# Fitting a helical minibinder to an LTD domain

The surface this binder covers is a patch of beta sheet bordered by loops. The strands offer aromatic and aliphatic side chains, while arginines, histidines and exposed backbone supply polar partners. The target is an LTD domain-containing protein from Verrucomicrobiota, and the binder is an 87-residue minibinder that meets it with two helices.

Target sequence: MRIEIRSVHHRGKHGKEYVSLKANADCDAGAYILADSTCRSDGEITGSLRRTFWLPSKRIAKGDYIHVYTSGGANTSFTNRSRTSTHIVYWGLPDAIWKDDSSCAVLFDIGAWQYCPVQMPSLGAPLLT

Starting binder: MSLEEEYERRLQQLKRGYQRAVDELDRRMQRALRRLRRAGASRAEIRRAIAEYDGQFNDLADDFVEQVLRLQEEFARRRRAQRRRSS

Backbone model:
């Protein structure tokens, strides 16, 4: 993991809550997925992942922060008090999610992924063979 | 000047204003910490003072993010109005 979860700020306040992440090495933010779940005091994740947010592909330098707002907006950045960059990214959810004391943020470092487009089930014409 | 050029100029003005406010708050914090140390303040007193200043830095960052969001909303409205006039 090149990015660590630091803290959750303004939890439960729609439009203001965010998760602060810190890069401990140069990395691509797009290698990470943030999710919300439920955890016990021993740190075990006890539920399904509820909501997931794939961070946008962006070059992140060592010492930079990523602040993930659960609300909407256009992504931006600024120079923080440590003279590194803080990257602001928006999940785009309609309401705040960090409300329950058992809520936890989970961060995944993606090793590999693939996708398959889903088509409308109206394909009755022959396909070229 | 295009709408996109004006947006970028105004965004840079917000960034500069934020940076000036951060620099001023940092100078105030450093002066306050020096006074506490000269007065023999305990480590706990120093930590409490730092925590209070950290809150103020966070407030500056929160205000900046809100100002950027308001700017984004303003220019979204202006882009829509521009498209209507060109149709």

All structures and binding effects here are computed predictions, not laboratory measurements.

At the start, binder Y18 and F64 rest against target F78, binder V65 against target Y69 and I88, and binder L69 against target Y90. Binder D23 and D54 form salt bridges with target R83 and R81, respectively. Each design edits the incumbent, meaning the best binder so far, and is compared with it. Edits carry forward only when a design becomes the incumbent.

## The sheet and its polar rim

Design 1 makes the edits D23K+N58S+V65Y, which are predicted to hurt binding badly. The binder can no longer be placed reliably, so only its old contacts offer clues. D23K puts a positive charge where an acid paired with target R83, and V65Y may crowd target Y69 and I88. Binder N58 had no lasting contact to lose.

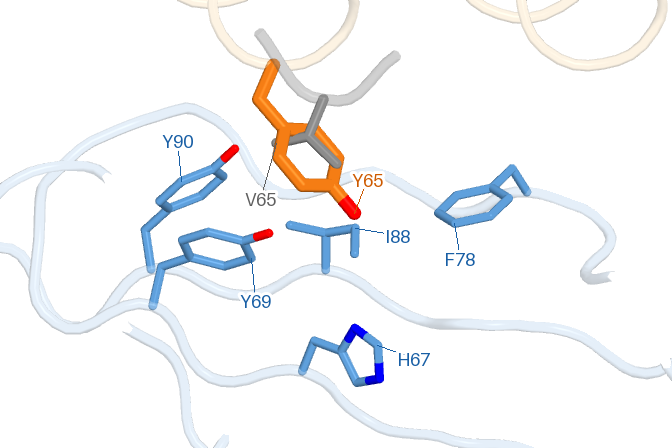
V65Y beside target Y69, I88 and Y90, with the old side chain in gray, the new one in orange and target residues in blue. Here and below, any dashes link polar atoms that lie close in one sampled model; only those that persist from model to model count as bonds in the text.

Design 2 is F57R+V65T+Q72K. Predicted verdict: a large loss. No dependable complex emerges. Binder F57 lay against target R81, which an arginine would plausibly repel. Threonine adds polarity to the greasy contact at binder position 65, and lysine may disrupt the hydrogen bond from binder Q72 to the target A74 backbone.

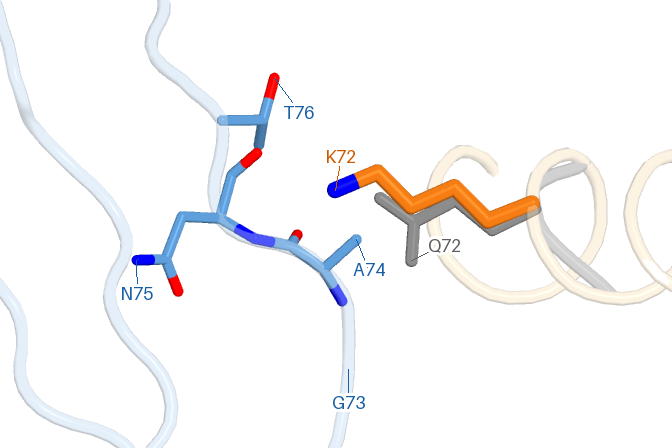
Q72K, laid onto the earlier design's pose, near target G73, A74, N75 and T76.

Here's the deal with design 3, Q19D+F57Q+Q72W: it is expected to bind far worse. Its position on the target is uncertain. Binder Q19 only grazed target T79 and R83, so likelier costs are the missing ring beside target R81 and a bulky tryptophan where glutamine met target A74.

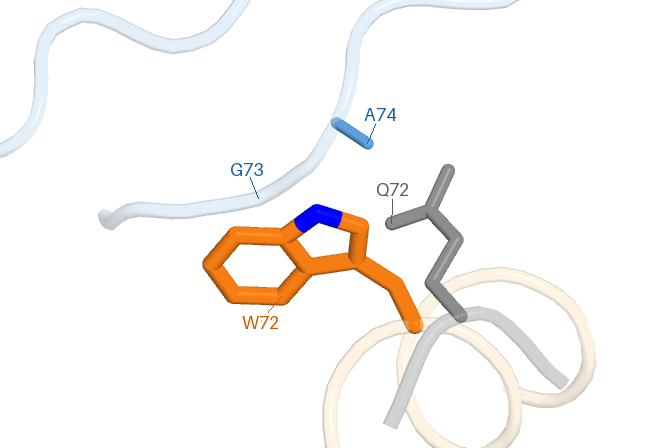
Q72W next to target G73 and A74.

## Around target F78 and R81

Design 4 tests D54F+D62G+F64V, which sharply weakens modelled binding. No trustworthy arrangement is found. The edits remove the acids that engaged target R81 and H10 and shrink a side chain covering target F78. Glycine may also loosen the helix, and any of these changes could contribute.

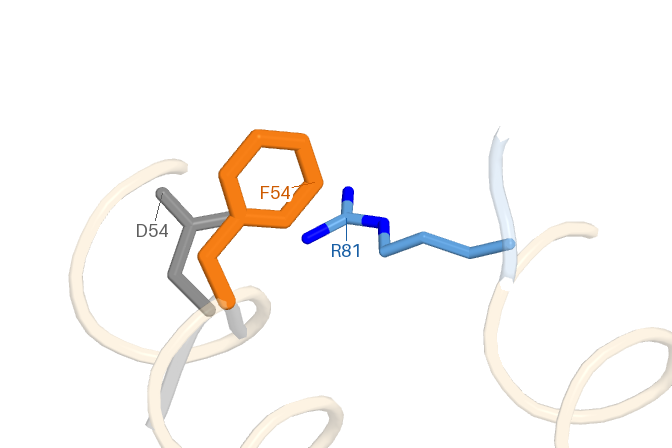
D54F, laid onto the earlier design's pose, beside target R81.

Design 5 is Y18H+F57N+F64H. Computed verdict: a large loss. Both rings that met target F78 become histidines, and the ring against target R81 becomes a small amide. That may surrender too much nonpolar surface at once, though there is no reliable complex to inspect.

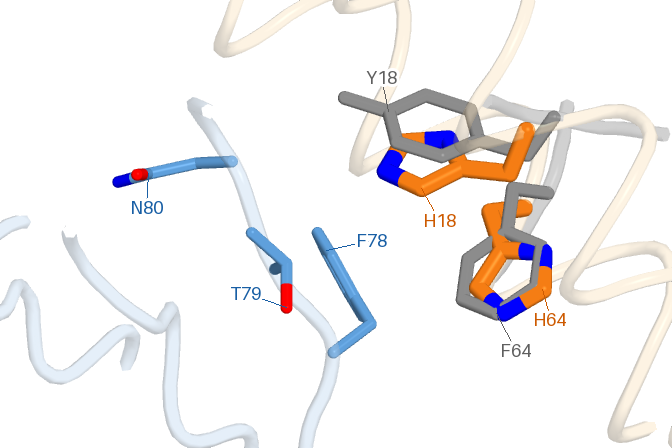
Y18H and F64H around target F78, T79 and N80.

With design 6, R43E+R47Q+F57N, the prediction is much weaker binding. Binder positions 43 and 47 make no steady contact before or after, and N57 still lies against target R81. Suspicion falls on asparagine, which offers arginine neither a broad ring nor a negative charge, but the other edits could matter too.

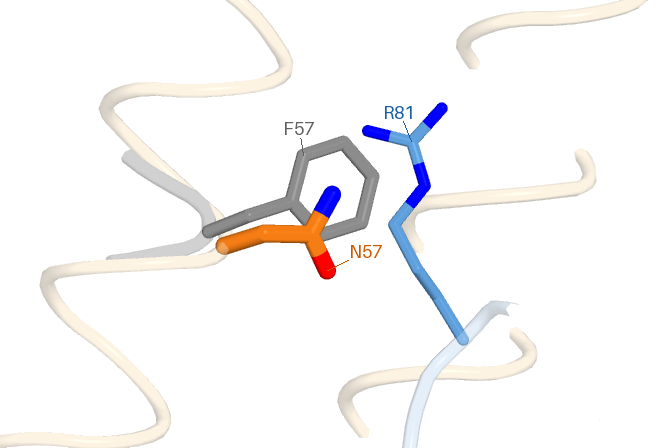
F57N beside target R81.

Design 7 tests Y18H alone, which helps predicted binding. Histidine keeps tyrosine's contact with target F78, and neighboring binder Q19 now settles against target T79. Perhaps the smaller ring lets the first helix sit more snugly. Y18H by itself therefore does not explain design 5, and this design becomes the incumbent.

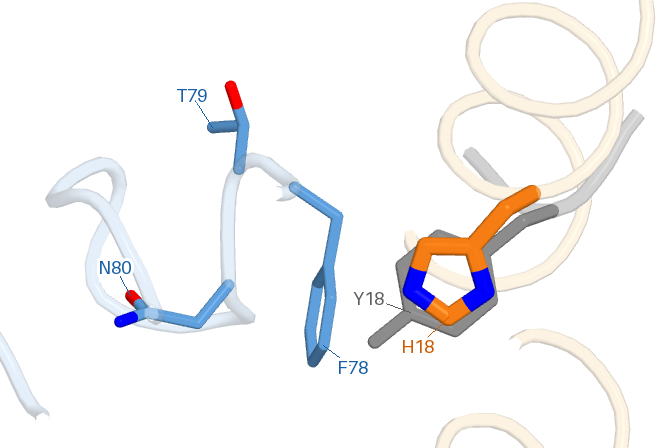
Y18H near target F78, T79 and N80.

Design 8 is D26N+A61I+F64H. Predicted verdict: a gain. Binder positions 61 and 64 touch target F78 both before and after, while position 26 remains without a steady partner. Isoleucine plausibly fills space around the ring that alanine left open, although no edit is isolated. All three join the incumbent.

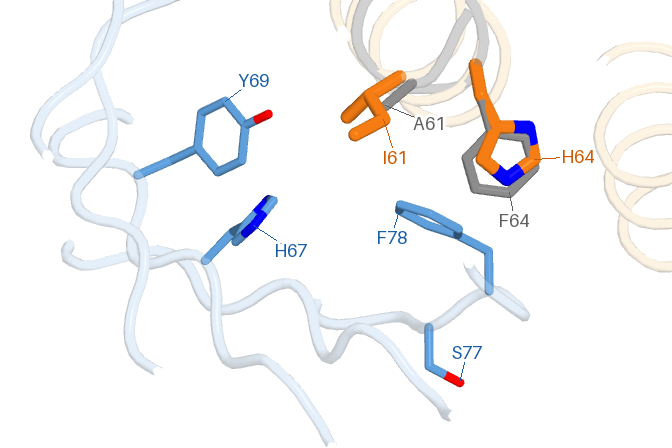
A61I and F64H among target H67, Y69, S77 and F78.

Here's the story on design 9, M29E+F57D+Q67V: it is expected to bind better. Where binder M29 only brushed target R81, E29 forms a salt bridge, and D57 stays against that arginine as F57 did. Binder N26 now hydrogen-bonds to the same residue's side chain and backbone, and the backbone of binder Y53 bonds to it too. Binder position 67 stays out of contact.

A polar, negatively charged cradle for arginine may explain why losing F57 is tolerated here, though the credit belongs to the set. All three edits pass into the new incumbent.

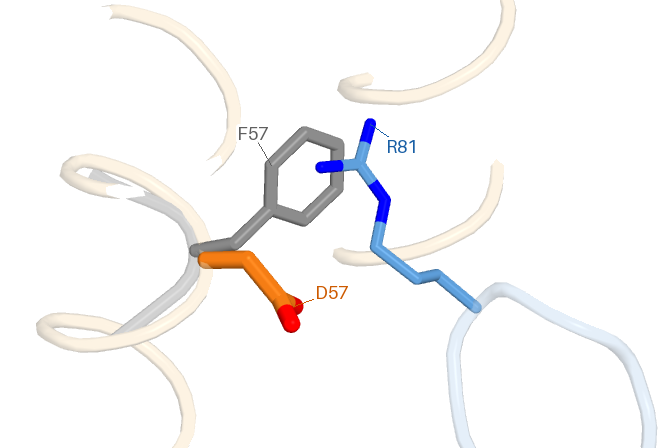
F57D beside target R81.

## Away from the contact surface

Design 10 tries E4D+E24A+R80A, which leaves predicted binding about the same. None of these binder positions holds on to the target before or after, which fits the neutral result. The incumbent stays.

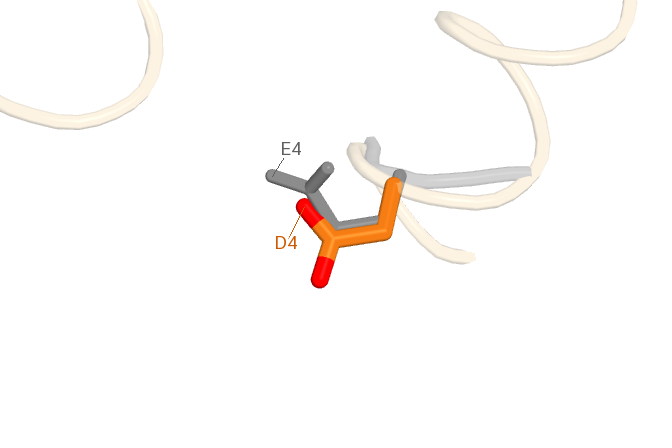
E4D, with no target residue close enough to be drawn.

## The arginines and the polar edges

Design 11 is L11M+D57E+D62E. Modelled verdict: a loss. Locally, the longer acids gain partners. Binder E57 adds a salt bridge and a backbone hydrogen bond with target R81 and touches target N80, while binder E62 keeps target H10 and reaches target Y18.

The first helix, however, loses contacts: binder K15 with the target S77 backbone, binder Q19 with target T79, and binder N26 with the target R81 backbone. The faint touch of binder position 11 on target T76 goes too. Longer side chains on one helix may nudge the other out of place.

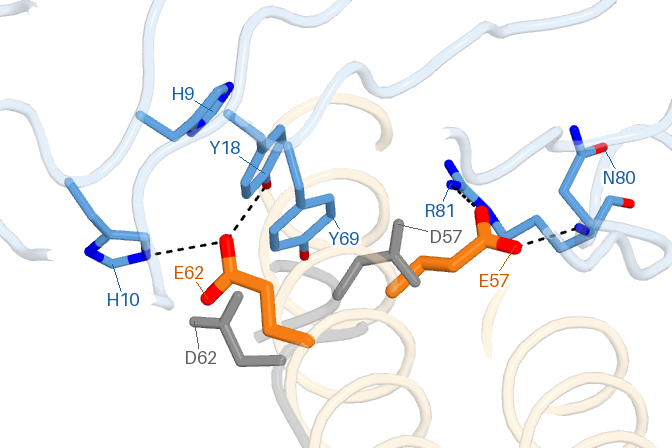
D62E and D57E with target H10, Y18, N80 and R81.

For design 12, L11Q+H18V+D57R, the forecast is far weaker binding. The binder finds no convincing placement. As in design 2, arginine at binder position 57 would face the like charge of target R81, and valine also removes the binder H18 ring from beside target F78.

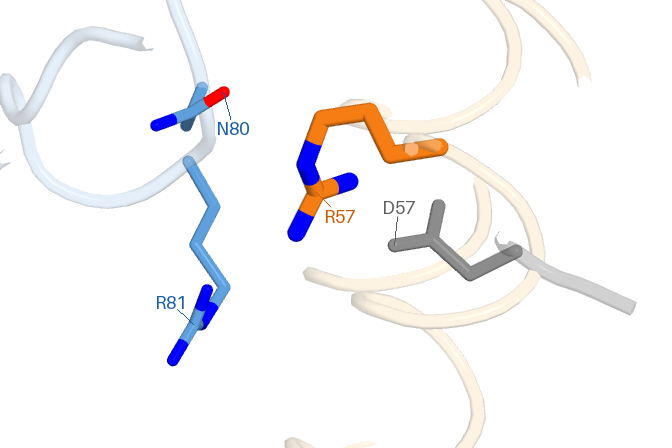
D57R near target N80 and R81.

Design 13 evaluates L11M+D23E+E29L, which hurts predicted binding. Binder L29 merely skims target R81, where E29 made a salt bridge. Binder E23 keeps its charge yet loses the bridge to target R83, suggesting that length matters too. As in design 11, which shares L11M, binder positions 11 and 19 lose target T76 and T79, so that edit may share the blame.

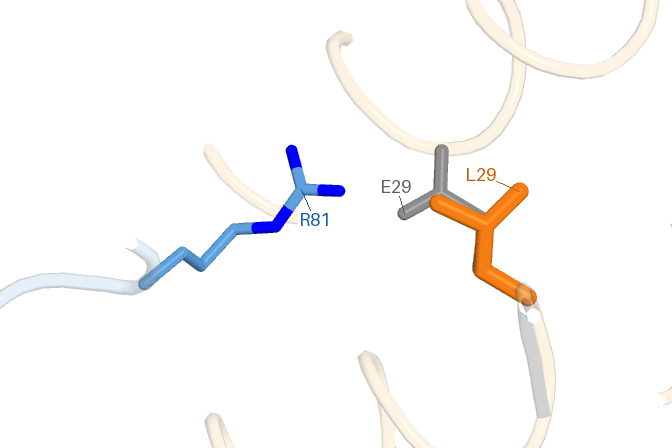
E29L beside target R81.

Design 14 is L25I. Computed verdict: roughly neutral. Either side chain makes only glancing contact with target R81. The hydrogen bond between the binder Y53 backbone and that arginine disappears, so it seems dispensable on its own. The incumbent is unchanged.

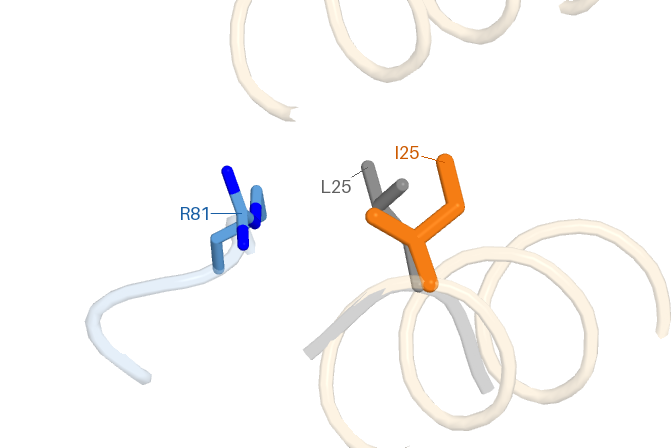
L25I near target R81.

## Along the strands toward target Y90

Here's the deal with design 15, K15F+D23P+L69Y: it is predicted to bind far worse. With no credible complex, the causes are inferred. Phenylalanine cannot replace the hydrogen bond from binder K15 to the target S77 backbone. Proline removes the acid facing target R83 and may kink the helix, while tyrosine may be too large beside target Y90.

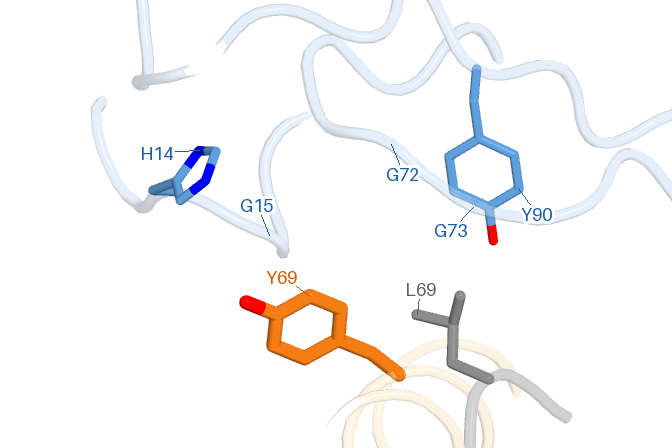
L69Y near target H14, G72, G73 and Y90.

Design 16 tests N26D+N58L+V68Y, which greatly weakens modelled binding. Yet contacts appear. Binder Y68 leans on target A74 and T76 and bonds to the former's backbone, whereas valine only brushed T76. Binder H18 and Q19 gain hydrogen bonds to target T79, and binder V22 reaches target N80. Binder position 58 remains peripheral.

Meanwhile, binder positions 26 and 53 lose their hydrogen bonds to target R81. Disturbing that cradle may be costly, but the contacts do not fully explain so large a drop.

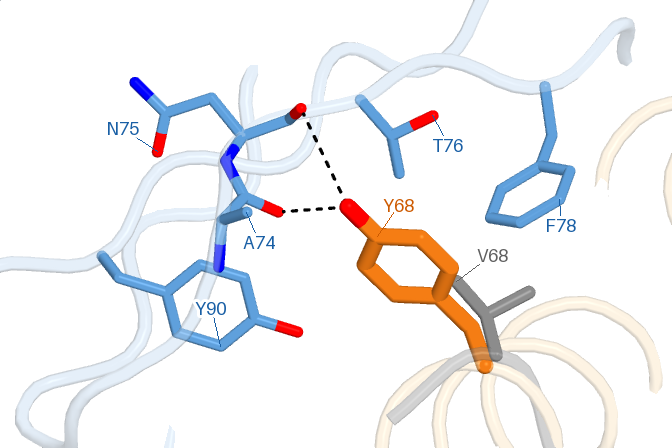
V68Y among target A74, T76, F78 and Y90.

Design 17 is K15I+D54S+V65M. Predicted verdict: a loss. Binder I15 gives up the hydrogen bond to target S77, and binder S54 the salt bridge to target R81. Binder M65 keeps target I88 but loses target Y69. Binder Y53 and I61 also let go of target R81 and H67, respectively, so the cost is probably spread across the interface.

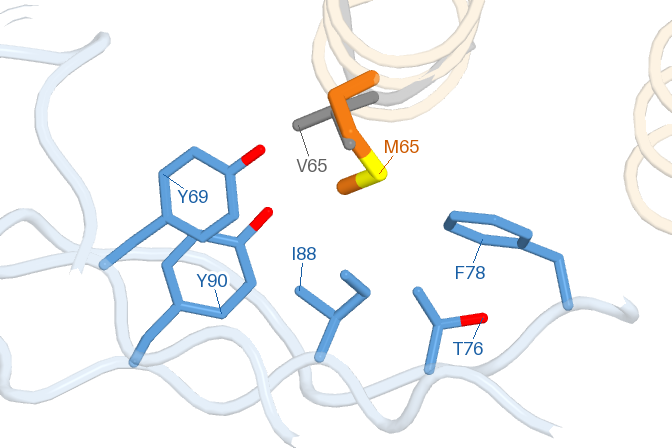
V65M beside target Y69, F78 and I88.

## What this surface asks of a binder

The best binder overall is design 9, which carries Y18H+D26N+M29E+F57D+A61I+F64H+Q67V and is predicted to bind far better than the start.

Final sequence: MSLEEEYERRLQQLKRGHQRAVDELNRREQRALRRLRRAGASRAEIRRAIAEYDGQDNDLIDDHVEVVLRLQEEFARRRRAQRRRSS

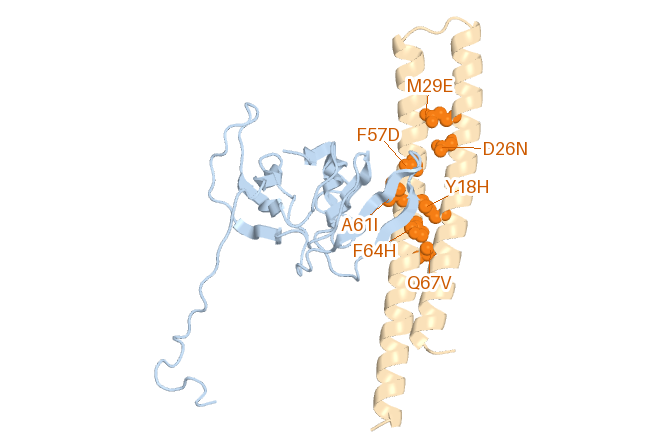
The whole final complex, with the target in pale blue, the binder in pale orange and side chains that differ from the start as orange spheres.

The predictions favor an acidic, hydrogen-bonding cradle around target R81, built from binder N26, E29, D54 and D57 with V22 alongside, and a short acid at binder position 23 for target R83. Around target F78, they favor compact rings at binder H18 and H64 with a branched nonpolar I61. Only Y18H shows its predicted benefit in isolation.

Modest aliphatic side chains, binder V65 and L69, cover target Y69, I88 and Y90. At the rim, binder K15 and Q72 donate hydrogen bonds to the target backbone, binder D62 engages target H10, and binder Q19 rests on target T79.

The predictions disfavor combinations that put positive charge opposite the target's arginines, remove or lengthen well-placed acids, add bulky aromatics at binder positions 65, 68, 69 or 72, or introduce proline or glycine into the helices. They favor keeping both helices seated over adding contacts in one spot at the expense of another.